Scientist: The target is the Ras-like GTP-binding protein RhoL from scallops (Pectinidae), or possibly one domain of it: MVVTMDTKNVICTLVGDGMVGKTCLAKVFADKVFPDQYVATVQDRYSGQAWFAGDQYSITITDSAGEHEGSDVRRMSYCKSDVILLCYSVLDRESYDSLRTHWSREVGSLAKRCPVLVVALQTDKRTTKHVTTEEGRRMTKSVKANGFIECSARNVSNVKDVFENVVRMCLKNRKRKVTLLKRILGR

The starting design is an 86-residue minibinder: QLSARFSFLSDEDKDKLIAAADRAADNGMSPEEIMEEVRRVMIKNIGLSPEFVQRVMDAWMEAFDNDDDDDDDDDDDDRFVFDFDQ

Where does it sit?

Colleague: Mainly on the target's C-terminal stretch, Arg174 to Arg187, which is rich in basic residues and leucines. Three binder helices surround it, while the binder's tail reaches Gly147, Ile149 and Asn165. Every structure and outcome here comes from computation, not measurement. Residues numbered above 100 are the target's; the rest are the binder's unless specified.

Scientist: Does F64W+D85N hurt or help? Phe64, in helix 3, lies against Arg113, Arg176, Lys177 and Leu180; Asp85, in the tail, has no steady partner.

Colleague: It is predicted to help, and becomes the working design. Trp64 keeps those contacts and adds Asn173, while Asn85 grazes Glu150. A broader ring and one less negative charge near that glutamate could both contribute.

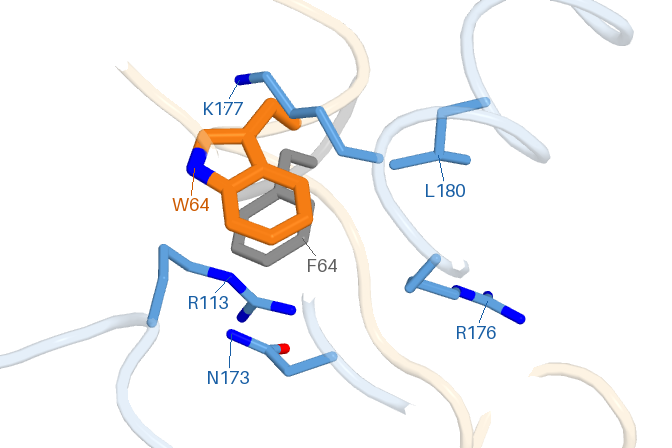
F64W beside Arg113, Asn173, Arg176, Lys177 and Leu180, with the old side chain gray, the new one orange and target residues blue. Only one of the repeated predictions is pictured each time, with dashes for its possible hydrogen bonds; some don't hold up in repeat predictions, and the text doesn't count them.

Scientist: Is L2R+I18V+A25L a gain or a loss? Leu2 brushes Ile184. In helix 1, Ile18 touches Leu181, Lys182, Leu185 and Arg187, and Ala25 touches Arg174 and Lys175.

Colleague: A predicted gain, so it carries forward. Arg2 has no steady contact and Val18 keeps only Lys182 and Arg187, but Leu25 adds Val178, as does Ile34. Asp22 trades its salt bridge from Lys175 to Lys182. Better nonpolar cover for Val178 may explain it.

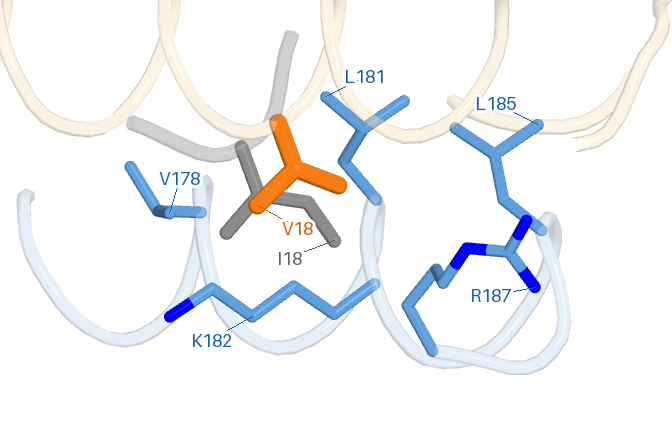
I18V with Val178, Leu181, Lys182, Leu185 and Arg187.

Scientist: Up, down or flat for F6W+D67Q+F84W? All are in loops: Phe6 rests on Ile184 and Leu185, Asp67 pairs with Arg176 and touches Leu180, and Phe84 meets Asp161.

Colleague: Down, in the prediction. Trp84 adds Ile149, but Trp6 loses Leu185 and Gln67 touches only Arg113. A neutral amide cannot form the salt bridge, which may be part of the cost.

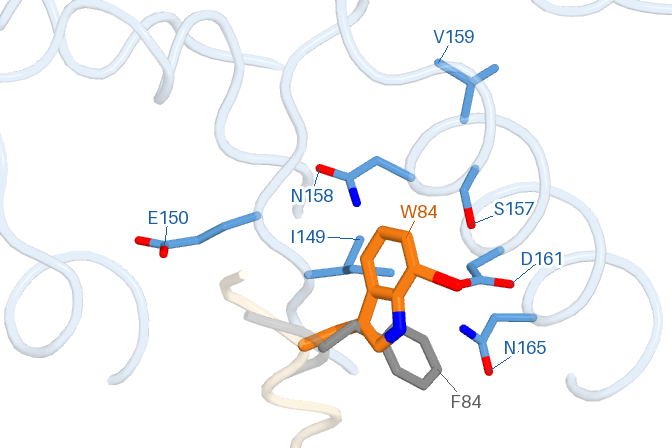
F84W near Ile149, Asn158 and Asp161.

Scientist: Is F6V+A21F+F80V a stronger or weaker candidate? Phe6 covers Ile184 and Leu185, Ala21 in helix 1 touches Val178, and tail residue Phe80 meets Arg168 and Met169.

Colleague: Much weaker, by prediction, with no reliable placement to inspect. Phe21 may crowd Val178, or the valines may cover too little nonpolar surface.

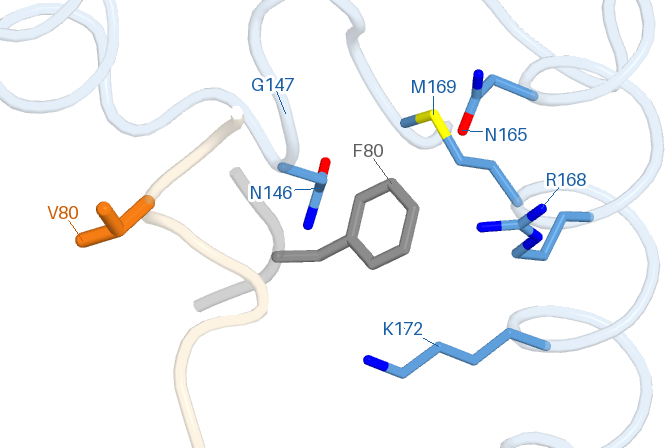
F80V laid onto the earlier pose, near Asn165, Arg168 and Met169.

Scientist: Sort M29A+S30Y+F82M: stronger, weaker or no change. Between helices 1 and 2, Met29's backbone hydrogen-bonds to Arg174, which Ser30 grazes. Phe82 touches Asn165 and pairs backbones with Phe148.

Colleague: A far weaker predicted binder. Ala29 loses the hydrogen bond, Tyr30 presses on Arg174 and the target's Asp82, and Met82 keeps only the backbone pairing. A disturbed loop beside Arg174 is one plausible cause.

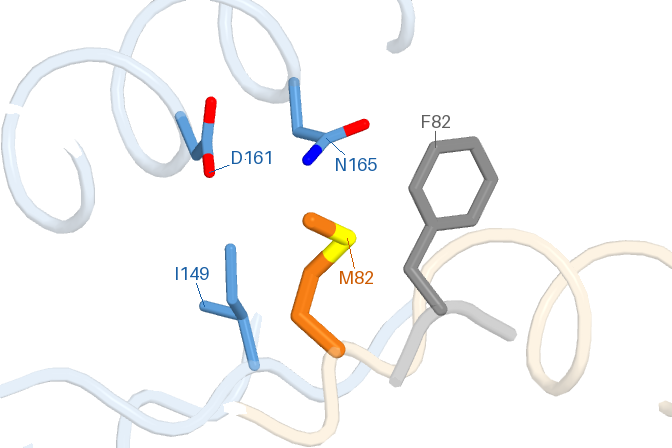
F82M near Ile149, Asp161 and Asn165, with the old binder laid onto the new pose.

Scientist: Does L9F+M61I+F84W help or hurt? Loop residue Leu9 skims Leu185, Met61 in helix 3 touches Arg113, and Phe84 meets Asp161.

Colleague: Neither, as modelled, so the working design stays. Phe9 gains Leu185 as Phe6 loses it, Ile61 leaves Arg113, and Trp84 meets Asn158. The changes may cancel.

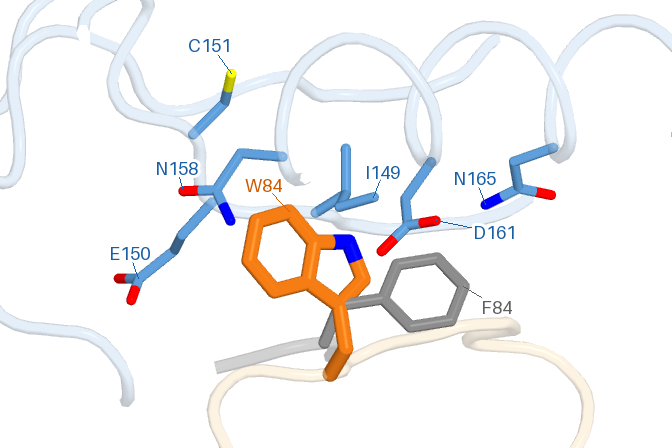
F84W beside Ile149, Asn158 and Asp161.

Scientist: Gain or loss for L17V+D26F+P31V? In helix 1, Leu17 touches Leu185 and Asp26's backbone bonds to the target's Lys8. Pro31, in helix 2, lies against Arg174 and Lys177.

Colleague: A computed gain, and the new working design. Val17 adds Leu181, while Phe26 and Val31 keep their predecessors' contacts and Phe80 leaves Arg168 and Met169. Closer nonpolar packing may help, as may Asp83 no longer crowding the like-charged Glu150.

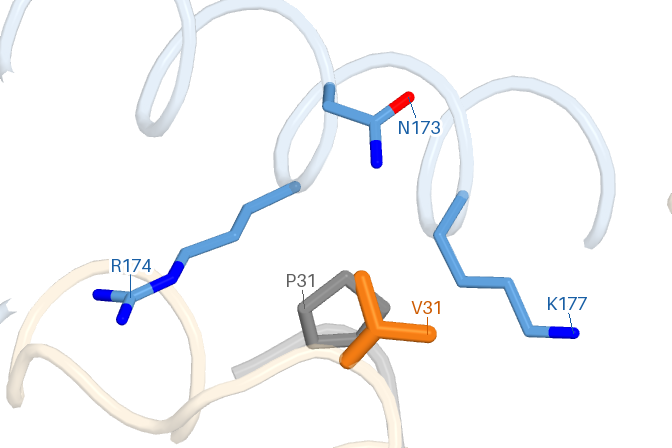
P31V with Asn173, Arg174 and Lys177.

Scientist: Up, down or flat for K14R+V31L+D75M? Lys14, in helix 1, leans on Arg187, Val31 on Arg174 and Lys177, and the tail's Asp75 on nothing steadily.

Colleague: Predicted flat. Arg14 bonds to Leu185's backbone but sits near Arg187's positive charge, perhaps offsetting the benefit. Leu31 keeps both partners, Met75 finds none, and Phe6 loses its contacts.

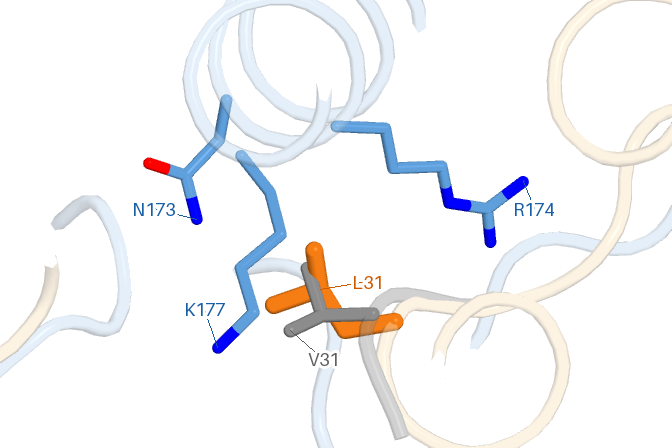
V31L with Asn173, Arg174 and Lys177.

Scientist: Stronger or weaker with L25R+V38E+F84M? Leu25 covers Arg174, Lys175 and Val178, and Val38 in helix 2 touches Leu181. Phe84 now nestles among Leu117, Ile149, Asn165, Arg168 and Met169, pairing backbones with Phe148.

Colleague: Predicted to be much weaker, in a different pose. Arg25 ends up near Arg187, Glu38 only grazes Leu185, and Met84 keeps just Ile149 of its old partners. Putting charges where nonpolar side chains packed is probably costly.

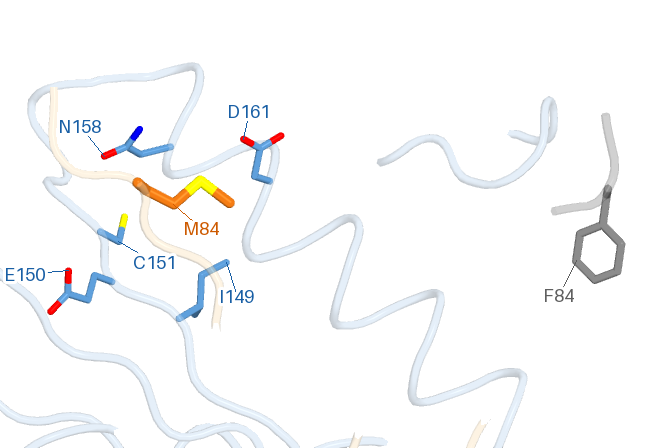
F84M near Ile149, Glu150, Asn158 and Asp161, with the old binder laid onto the new pose.

Scientist: Which bin for K14R+D71E+F82I: stronger, weaker or no change? Lys14 touches Arg187, the tail's Asp71 has no steady contact, and Phe82 pairs backbones with Phe148.

Colleague: No predicted change. Arg14 repeats its trade-off, Glu71 stays free, and Asn85 loses Glu150. Ile82 keeps the pairing, which evidently needs no ring.

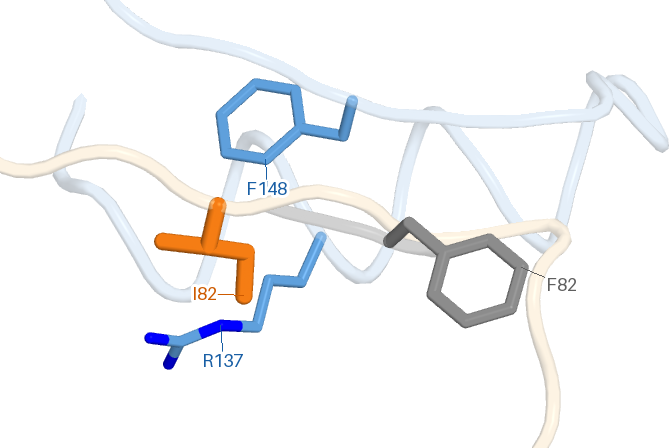
F82I near Arg137 and Phe148, with the old binder laid onto the new pose.

Scientist: Does D15H+A21F+D67V hurt or help? Asp15 in helix 1 pairs with Arg187, Ala21 touches Val178, and Asp67 now bridges Arg113 and Arg176.

Colleague: It is predicted to hurt badly, and no trustworthy pose emerges. Removing acids that face arginines could explain it. So could Phe21, common to both mutants so far that lack a reliable pose.

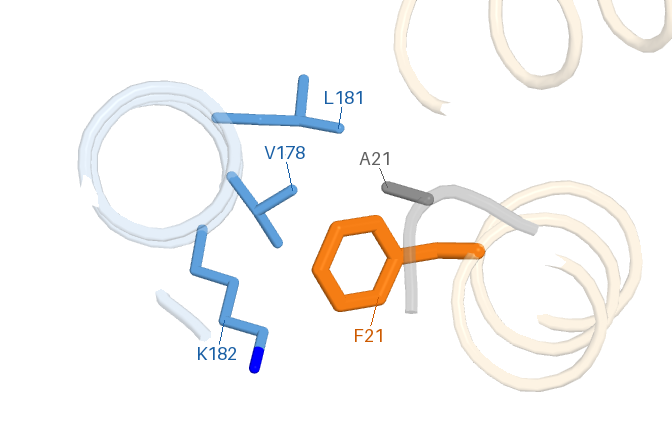
A21F laid onto the earlier pose, with Val178, Leu181 and Lys182.

Scientist: Is I34R+A59I+W60Y a gain or a loss? Ile34 in helix 2 touches Val178. In helix 3, Ala59 skims Ile184, while Trp60 bonds to Lys177's backbone and packs against Lys177, Leu180, Leu181 and Ile184.

Colleague: A large predicted loss, again with uncertain placement. Tyrosine may not reproduce tryptophan's fit and hydrogen bond, and Arg34 would put charge against a valine.

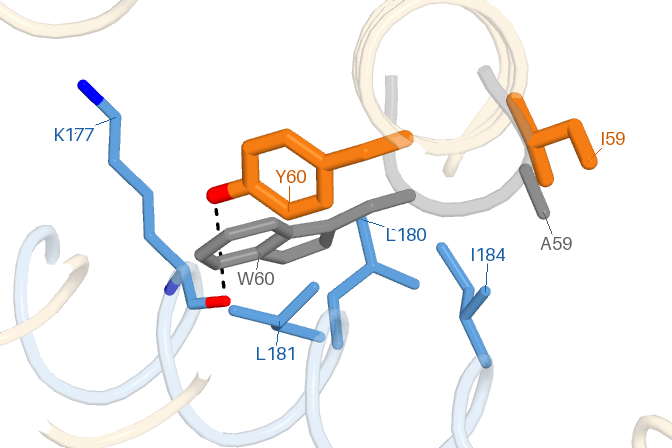
W60Y and A59I with Lys177, Leu180, Leu181 and Ile184.

Scientist: Up, down or flat for N27Y+D71E+D83W? Asn27 in helix 1 and Asp71 lack steady partners; Asp83 forms a salt bridge with Arg137.

Colleague: Flat, as computed. Tyr27 reaches the target's Val3, Glu71 stays free, and Trp83 lies on Thr133 and Arg137. New packing may offset the lost bridge and Asn85's departure from Glu150.

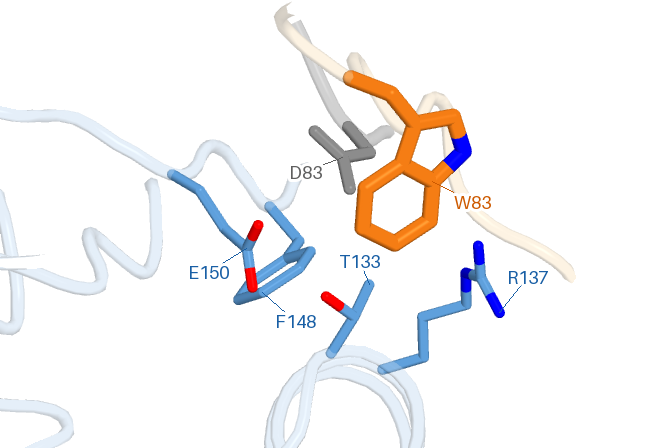
D83W near Thr133 and Arg137, with the old binder laid onto the new pose.

Scientist: Is M29Q+I34P stronger or weaker? Met29's backbone bonds to Arg174, and Ile34 touches Val178.

Colleague: Far weaker, the prediction says. The pose shifts, neither new residue holds the target, and Ala21 loses Val178. Proline lacks a backbone NH and may distort helix 2.

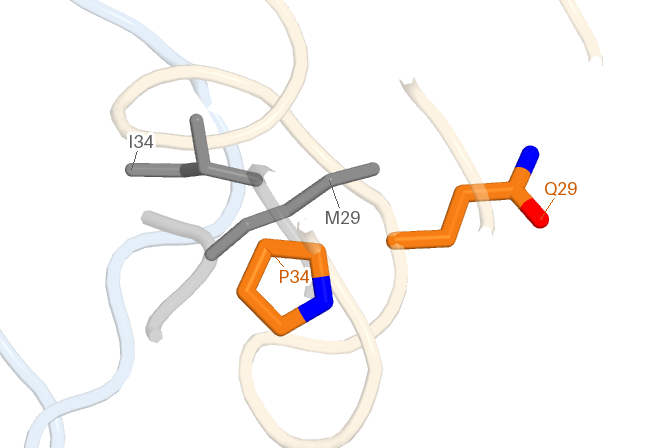
M29Q and I34P, with the old binder laid onto the new pose and no target residue close enough to draw.

Scientist: Sort F80Y+V81L+F82W: stronger, weaker or no change. Phe80 now only brushes Lys141, Val81 touches Thr140 and Lys141, and Phe82 pairs with Phe148.

Colleague: No change is expected. Tyr80 has no steady contact, Leu81 moves to Gly147, and Trp82 merely skims Phe148. This part of the tail seems adaptable.

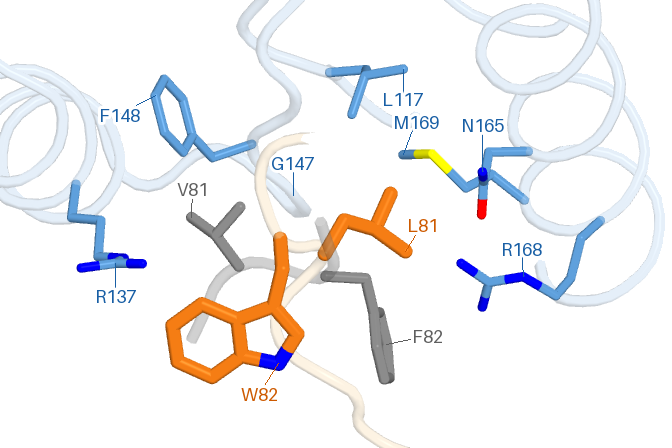
V81L and F82W near Arg137, Gly147 and Phe148, with the old binder laid onto the new pose.

Scientist: Does D11Y+M29W+W60F help or hurt? Asp11 in helix 1 holds Arg187 by a salt bridge and a backbone bond, Met29 bonds to Arg174, and Trp60 to Lys177.

Colleague: It is predicted to hurt greatly, with a shifted pose. Tyr11 and Trp29 keep their backbone bonds, but the salt bridge goes. Phe60 slides onto Leu181, Ile184 and Leu185, leaving Lys177 and Leu180. Its lack of a ring NH to donate probably contributes.

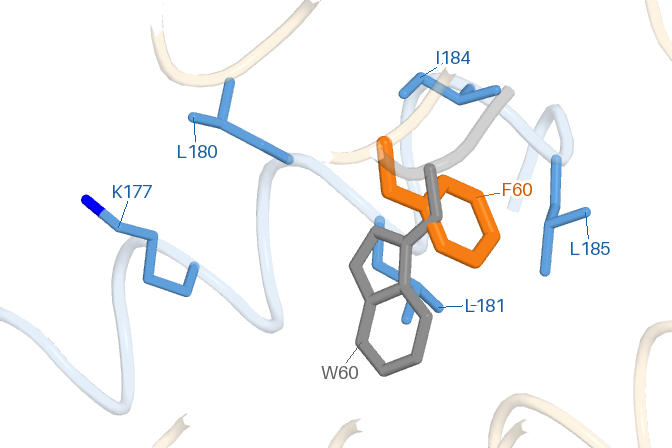
W60F with Lys177, Leu180, Leu181, Ile184 and Leu185.

Scientist: Which design is best overall?

Colleague: The working design, combining F64W+D85N, L2R+I18V+A25L and L17V+D26F+P31V. It is predicted to bind far better than the start, with a confidently modelled interface: QRSARFSFLSDEDKDKVVAAADRALFNGMSVEEIMEEVRRVMIKNIGLSPEFVQRVMDAWMEAWDNDDDDDDDDDDDDRFVFDFNQ

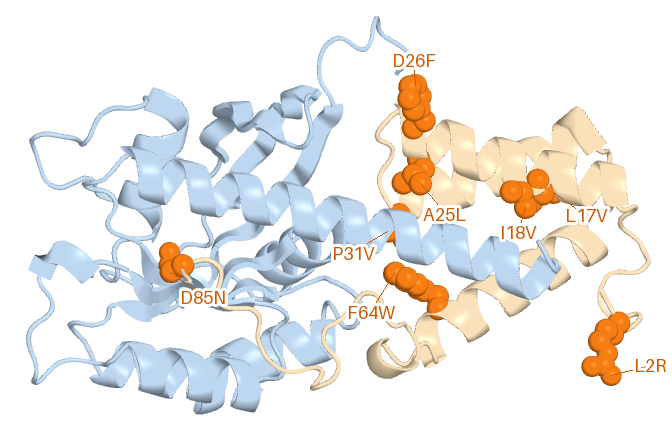
The final complex, with the target pale blue, the binder pale orange and side chains that differ from the start as orange spheres.

Scientist: So what does this target want?

Colleague: The predictions favor a nonpolar cradle for its C-terminal helix, edged with acids. Trp60 and Trp64 cover Lys177 and Leu180; Val17 and Val38 meet Leu181; and Ala21, Leu25 and Ile34 surround Val178. Asp11 and Asp15 pair with Arg187, Asp22 with Lys182, and Asp67 with Arg113 and Arg176. The backbone at Gly28 and Met29 holds Arg174, while Phe84 anchors an otherwise adaptable tail near Ile149.

They disfavor bulk at 21, charge at 25, 34 or 38, proline at 34, removing the acids at 11, 15 or 67, and replacing Met29 or Trp60. Since every mutation came in a group, each preference remains an inference.